An asparagine in a tyrosine-rich loop marks this site on the target, a bacterial MmcQ/YjbR family DNA-binding protein. The binder, an antibody Fv, meets it through the backbone of CDR-H3.

Target sequence: MDKQQLLDYCLMKPGSEQDYQSDWQADRVRVAEKMFALIGEAYGRPVISLKCGIELAEQLRDRHAEIIPGYYLNKAHWNSVYLDGALPDSQFYQLIDISYQLVVAGLSKKKRQELGI

Starting binder: VH: QVQLVQSGAEVKKPGSSVKVSCKASGGTFRYYDVSWVRQAPGQGLEWMGGILPVLGAANYAQKFQGRVTITADESTSTAYMELSSLRSEDTAVYYCAREDWSEVPPNTDFYFGLEIWGQGTTVTVSS VL: QSALTQPASVSASPGQSITISCTGTSSDVGELLGVSWYQQHPGKAPKLLIFDVNNRPSGVSHRFSGSKSGNTASLTISGLQAEDEADYYCASLNRKDELVFGTGTKVTVL

This is the structural model for those sequences.
Amino acid sequence: MDKQQLLDYCLMKPGSEQDYQSDWQADRVRVAEKMFALIGEAYGRPVISLKCGIELAEQLRDRHAEIIPGYYLNKAHWNSVYLDGALPDSQFYQLIDISYQLVVAGLSKKKRQELGI
Amino acid sequence: QVQLVQSGAEVKKPGSSVKVSCKASGGTFRYYDVSWVRQAPGQGLEWMGGILPVLGAANYAQKFQGRVTITADESTSTAYMELSSLRSEDTAVYYCAREDWSEVPPNTDFYFGLEIWGQGTTVTVSS
Amino acid sequence: QSALTQPASVSASPGQSITISCTGTSSDVGELLGVSWYQQHPGKAPKLLIFDVNNRPSGVSHRFSGSKSGNTASLTISGLQAEDEADYYCASLNRKDELVFGTGTKVTVL
Repeated sequence: MDKQQLLDYCLMKPGSEQDYQSDWQADRVRVAEKMFALIGEAYGRPVISLKCGIELAEQLRDRHAEIIPGYYLNKAHWNSVYLDGALPDSQFYQLIDISYQLVVAGLSKKKRQELGI
Repeated sequence: QVQLVQSGAEVKKPGSSVKVSCKASGGTFRYYDVSWVRQAPGQGLEWMGGILPVLGAANYAQKFQGRVTITADESTSTAYMELSSLRSEDTAVYYCAREDWSEVPPNTDFYFGLEIWGQGTTVTVSS
Repeated sequence: QSALTQPASVSASPGQSITISCTGTSSDVGELLGVSWYQQHPGKAPKLLIFDVNNRPSGVSHRFSGSKSGNTASLTISGLQAEDEADYYCASLNRKDELVFGTGTKVTVL
């Protein structure tokens, strides 16, 4: 999976903004100041870290060797997914959609209206 | 709650190796990083490295790279730290420690903290 | 090794408040990522007091509070008690994914 393709897909999400976090050596993507994707490294390999429901996060880790608990993140709610594994590209996009939807669902109605989402 | 129980004290000669065990009980093992932290007499805490059991992937502090090997055995829920080419300055108490994210607030994105500690293993290196 | 720098010792009388600083002294540490604080009594394993700058684990007294500004984090102990006499360590993640402990502060209750 290509890092720039993932970043581009994240940035197509309404209200998404990206910045680079030099202390994390990672690209962060946020909507309404809330992070939904972090693209960096875990154990020397490239990952995208994404928010997930607790039950689905555990199921994904059990089924896929390339999906681990969120690296330096809240491991109940975040997974880190290796880019260099066998996970299909379409599944990366589905996981990004899930993360984005979870973060947007947590925004106030006022904030969602301000962003047109 | 998870408990970490370490192997007993060891007396070693310079140039030898030591392997300390850390057995976890009372919870899930495979998804939690286990860190190794040492403390020489009268000195501060020093992180040596850690391992995520499900990956078998270890990180090492640069100071210990090449001398330390950290492993995990999921079948016994046990992590190991082996330090080779021992010197007198390696005399220390060696702790294993890990996260416990069961009480982390849901709106907290970033987390790292060593909540659960083993009792420590004293390693004495003397000629 | 570049470390997180703490004062070597702090002392105060019971009931007083103290503040322990923790300052990153290396470019590798940056702005202190997710600072944690540990208390250690003699002969005991360390105990986590604070994680992610200012969060307390369950069972930690509200007398312990944390803050951060730039590359300096602070632990405040209010209403100092005899049992607070211990060594205190901050920790942060460096840019090489190494956990870095501070130099340690011995707290003495007078």

Numbering is sequential along each chain rather than following an antibody convention. All structures and effects described here are computed, not measured. Each mutant is built on and compared with the reference, the best design up to that point.

Predicted binding by the heavy-chain D109R mutant falls far below that of the reference. In CDR-H3, D109 lies against target M35 and W78, hydrogen-bonds to W78 and pairs its backbone with that of target N74. The mutant has no reliable pose, but a long, positive side chain plausibly fits poorly in place of a short hydrogen-bond acceptor.

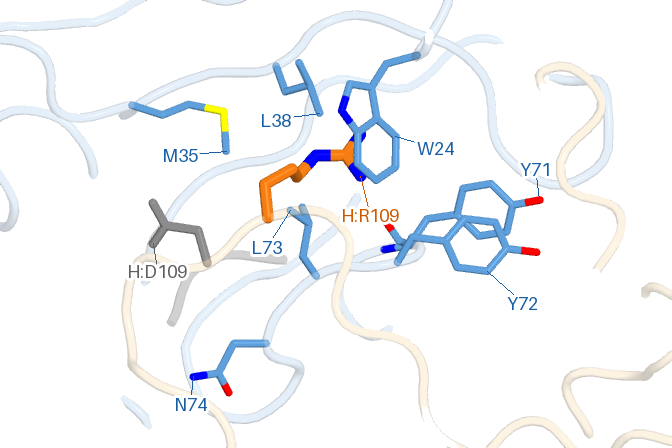
Heavy-chain D109R, overlaid on the reference pose near target M35, L73 and N74, with the old side chain gray, the new one orange and target residues blue. These views use one predicted model apiece and draw its polar contacts as dashes; some don't hold up in repeat predictions, and the text doesn't count them.

For heavy-chain D33S/D109A, the prediction is strongly unfavorable. D33, in CDR-H1, hydrogen-bonds to target Y43, while alanine at 109 has no side-chain acceptor for target W78. The complex cannot be modelled with confidence, and the two losses cannot be separated.

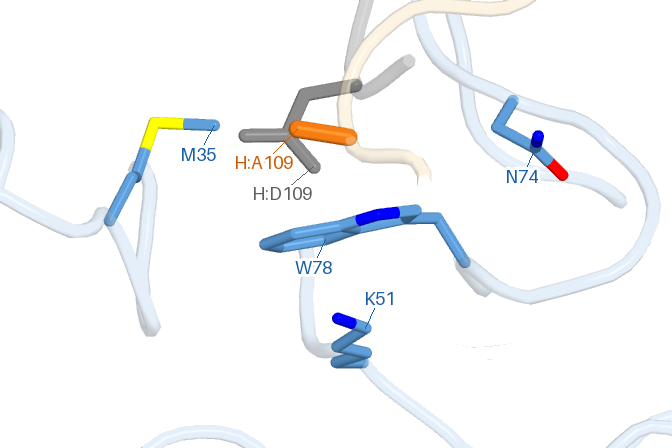
Heavy-chain D109A with target M35, K51, N74 and W78.

With heavy-chain Y111R and light-chain D97N, engagement of the target is expected to be impaired. Y111 pairs backbone to backbone with target Y72, and D97, in CDR-L3, rests against and hydrogen-bonds with target Y71 and Y72. The mutant's placement is uncertain, and either replacement could unsettle the hold on these tyrosines.

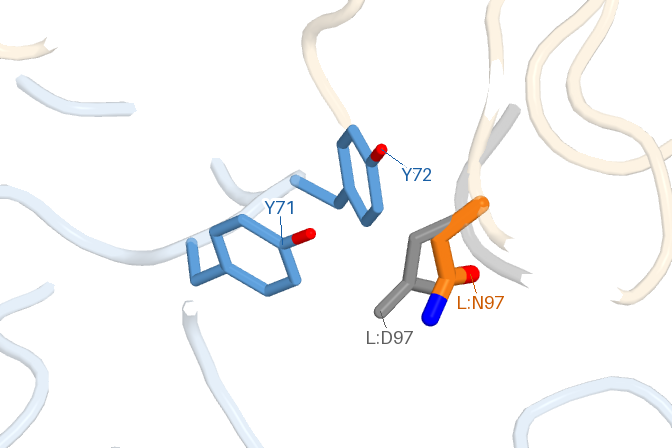
Light-chain D97N with target Y71 and Y72.

The heavy-chain D109W mutant trails the reference by a wide margin in modelled binding. No dependable pose emerges. Although target M35 and W78 might seem good neighbors for an aromatic ring, tryptophan cannot reproduce the carboxylate's hydrogen bond and may crowd the site.

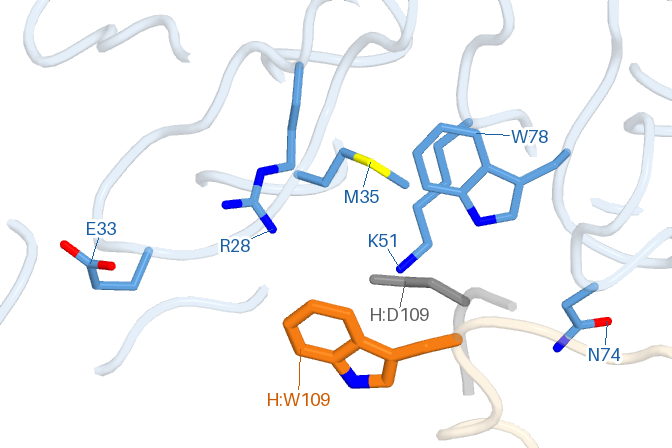
Heavy-chain D109W, overlaid on the reference pose near target M35, K51, N74 and W78.

The computed effect of heavy-chain L55F is strongly unfavorable. This CDR-H2 leucine nestles against target Y43, I68 and Y82. The mutant cannot be placed reliably, which suggests that this patch requires a particular shape as well as hydrophobicity.

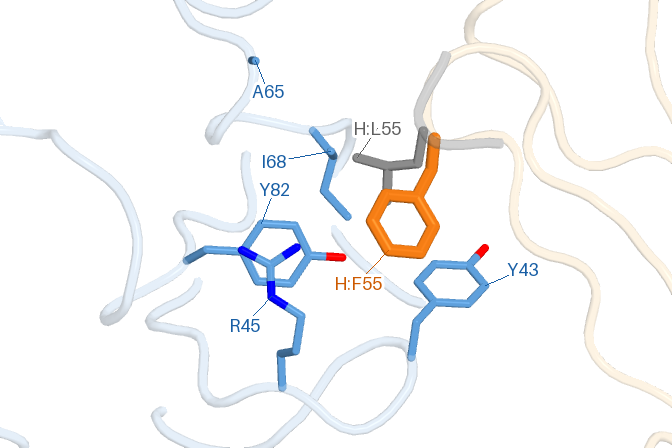
Heavy-chain L55F with target Y43, I68 and Y82.

If the binder takes on heavy-chain W101Q, its predicted engagement is enhanced. The CDR-H3 tryptophan only leans on target K75, whereas glutamine contacts target N74 and K75 and hydrogen-bonds to the backbone of L73 and K75. Heavy-chain Y32 also settles against that lysine. A slender amide probably suits the loop's exposed backbone better than a bulky ring. This mutant becomes the reference.

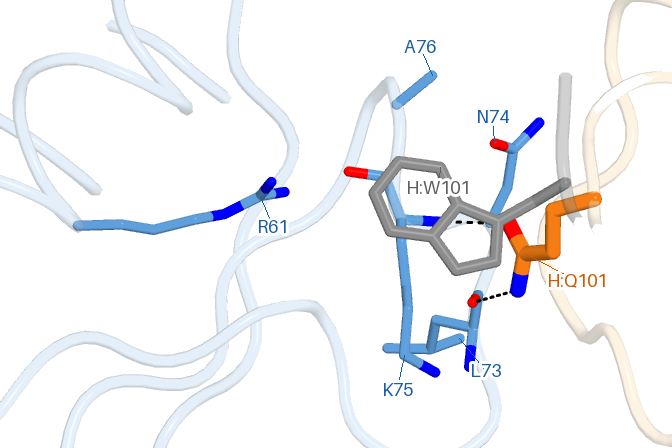
Heavy-chain W101Q with target L73, N74 and K75.

Expected binding with heavy-chain D109G and light-chain L32I lags far behind the reference. There, D109 also forms a salt bridge with target K51, which glycine cannot supply, while L32 in CDR-L1 has no consistent target contact. The aspartate is the likelier cause, though the mutant yields no trustworthy pose and the replacements come together.

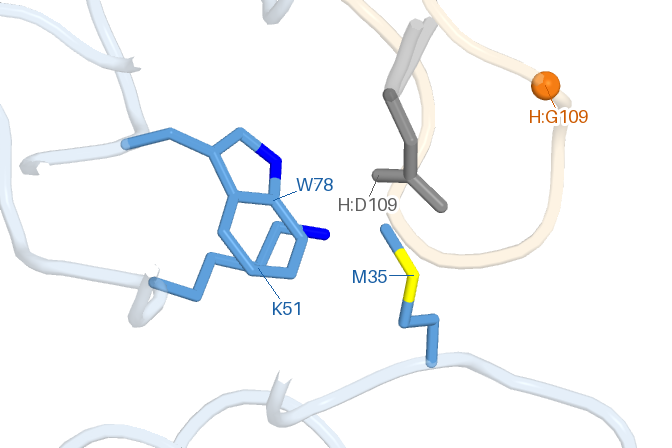
Heavy-chain D109G, overlaid on the reference pose near target M35, K51 and W78.

Heavy-chain A58S/V104F is predicted to be very unfavorable. A58 in CDR-H2 only grazes target Y43, as V104 in CDR-H3 does target N74. Neither new side chain keeps a stable contact, and heavy-chain N59 loses its packing against Y43. These small changes do not fully explain so large a drop.

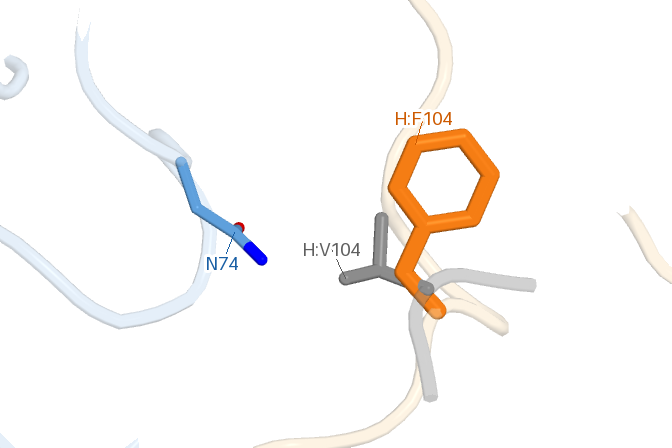
Heavy-chain V104F beside target N74, with the reference binder overlaid on the mutant pose.

Introducing heavy-chain Q101T and light-chain E31R is expected to impair engagement severely. Threonine still touches target K75 but lacks glutamine's hydrogen bonds to the loop backbone, presumably for want of reach, and heavy-chain N59 no longer packs against target Y43. In CDR-L1, arginine removes a like-charge pairing with target D23 and contacts that residue, yet forms no salt bridge. Any benefit from it is outweighed.

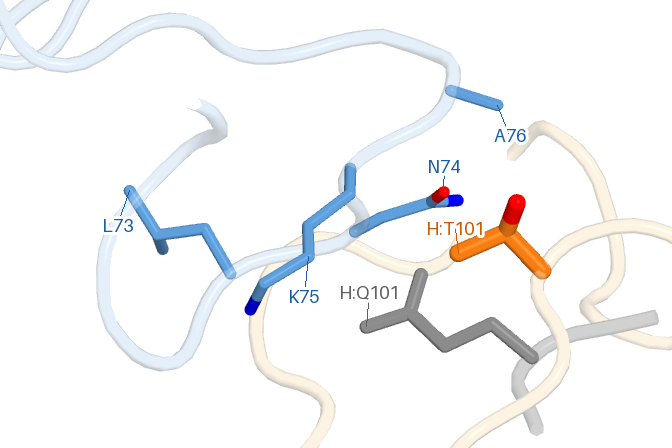
Heavy-chain Q101T with target L73, N74 and K75.

Modelled binding with heavy-chain F112W and light-chain L33P resembles that of the reference. Tryptophan rests on target Y72 as phenylalanine does, and proline keeps leucine's contacts with target D23 and W24. Both positions appear to allow some variation in nonpolar shape, but neither replacement is carried forward.

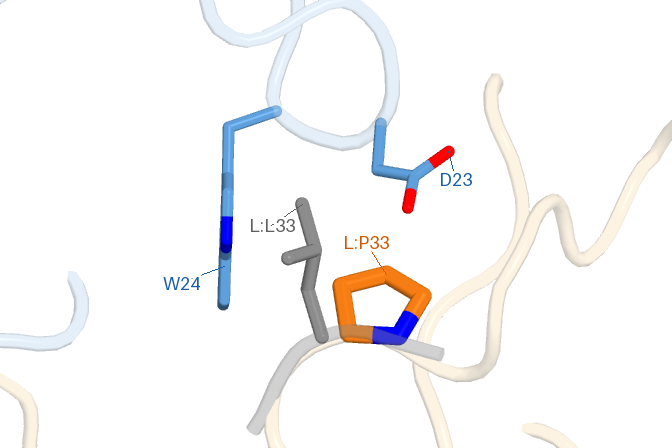
Light-chain L33P with target D23 and W24.

For heavy-chain Y31W, the prediction is favorable. In CDR-H1, tryptophan preserves tyrosine's packing against target R61 and P69 while giving up a hydrogen bond to target D62. The broader ring may cover the arginine and proline well enough to outweigh that bond. The replacement joins the reference.

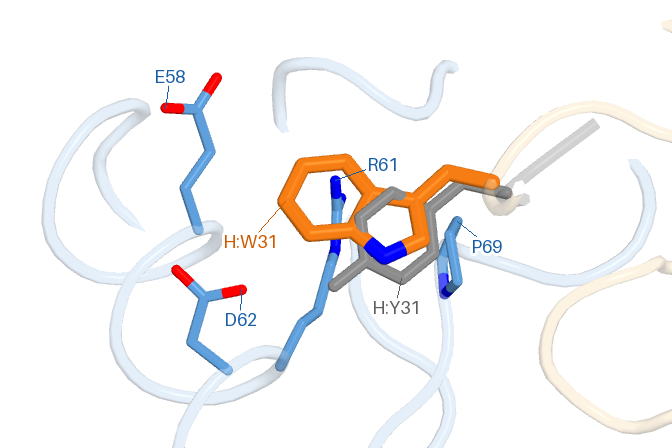
Heavy-chain Y31W with target R61, D62 and P69.

With light-chain G30V/L33R, engagement is predicted to be enhanced. In the reference, G30 brushes target D23, and L33 lies against target D23 and W24. Neither new residue makes a persistent contact, and light-chain E31 loses its backbone hydrogen bond to D23. The contacts do not explain the gain, and neither replacement can be credited alone. Both are carried forward.

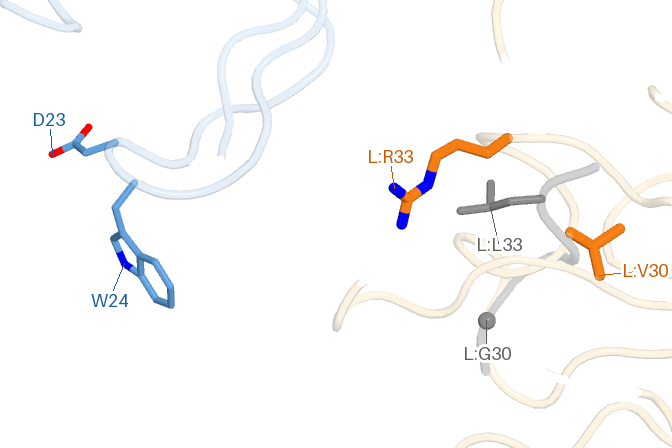
Light-chain G30V/L33R with target D23 and W24.

The heavy-chain Y32Q mutant trails the reference in computed binding. The CDR-H1 tyrosine lies against target K75, whereas glutamine makes no lasting contact. Heavy-chain E99 gains packing on the lysine, but heavy-chain Q101 loses its hydrogen bond to the target L73 backbone and its contact with N74. The ring may therefore help to position Q101.

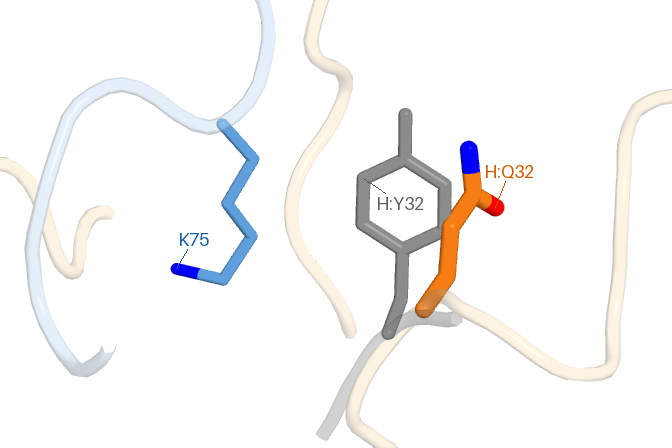
Heavy-chain Y32Q with target K75.

The predicted effect of heavy-chain D33W/D109L is strongly unfavorable. Bulky, largely nonpolar side chains replace the aspartates that hydrogen-bond to target Y43 and W78, and no credible pose results. Leucine is near aspartate in size, hinting that position 109 needs polarity, though the change at 33 confounds this reading.

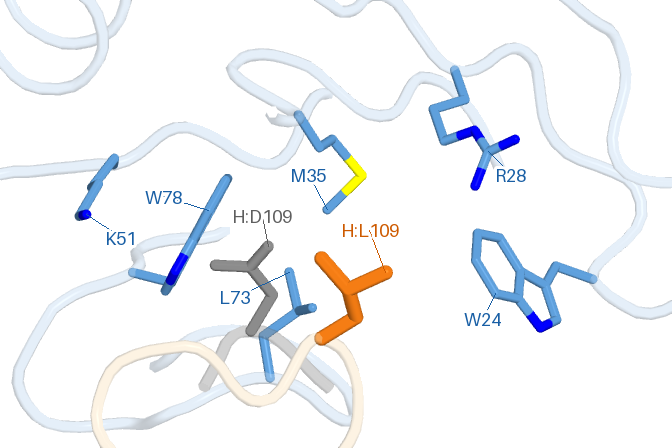
Heavy-chain D109L with target M35, K51 and W78.

If the binder takes on heavy-chain L55F and light-chain L93I, its engagement is expected to be impaired. Isoleucine in CDR-L3 retains leucine's contact with target Y72. Phenylalanine still reaches target I68 and Y82 but loses Y43. Since L55F also fares poorly alone, it is the more probable cause.

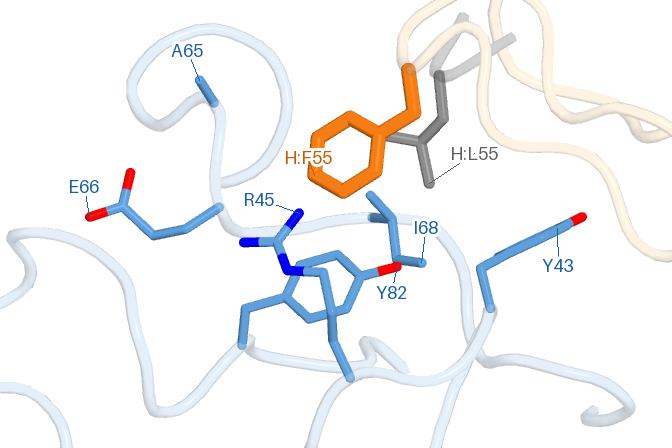
Heavy-chain L55F with target Y43, I68 and Y82.

The best design overall carries heavy-chain Y31W/W101Q and light-chain G30V/L33R. Its interface is modelled with confidence, and its predicted binding far exceeds that of the starting binder.

Final binder: VH: QVQLVQSGAEVKKPGSSVKVSCKASGGTFRWYDVSWVRQAPGQGLEWMGGILPVLGAANYAQKFQGRVTITADESTSTAYMELSSLRSEDTAVYYCAREDQSEVPPNTDFYFGLEIWGQGTTVTVSS VL: QSALTQPASVSASPGQSITISCTGTSSDVVELRGVSWYQQHPGKAPKLLIFDVNNRPSGVSHRFSGSKSGNTASLTISGLQAEDEADYYCASLNRKDELVFGTGTKVTVL

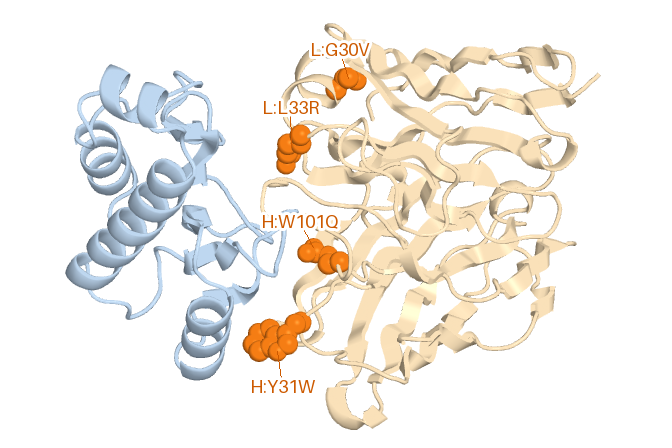
The final complex, with the target pale blue, the binder pale orange and side chains that differ from the start as orange spheres.

The predictions favor a binder that grips the target's Y71 to H77 loop through backbone hydrogen bonds from CDR-H3, with a short acid at heavy-chain 109 beside target W78 and an amide at heavy-chain 101 long enough to reach the loop backbone. Target K75 is best served by an aromatic ring at heavy-chain 32, alongside the salt bridge from heavy-chain E99. On the flanks, the models prefer a broad ring at heavy-chain 31 over target R61 and P69, and leucine at heavy-chain 55 among target Y43, I68 and Y82.

Heavy-chain F110 and F112 supply nonpolar packing, and heavy-chain D33 and light-chain D97 hydrogen-bond to target tyrosines, although none is tested alone. Light-chain contact with target D23 and W24 appears dispensable. The predictions argue most clearly against replacing heavy-chain D109, putting phenylalanine at heavy-chain 55 or exchanging the heavy-chain Y32 ring for an amide.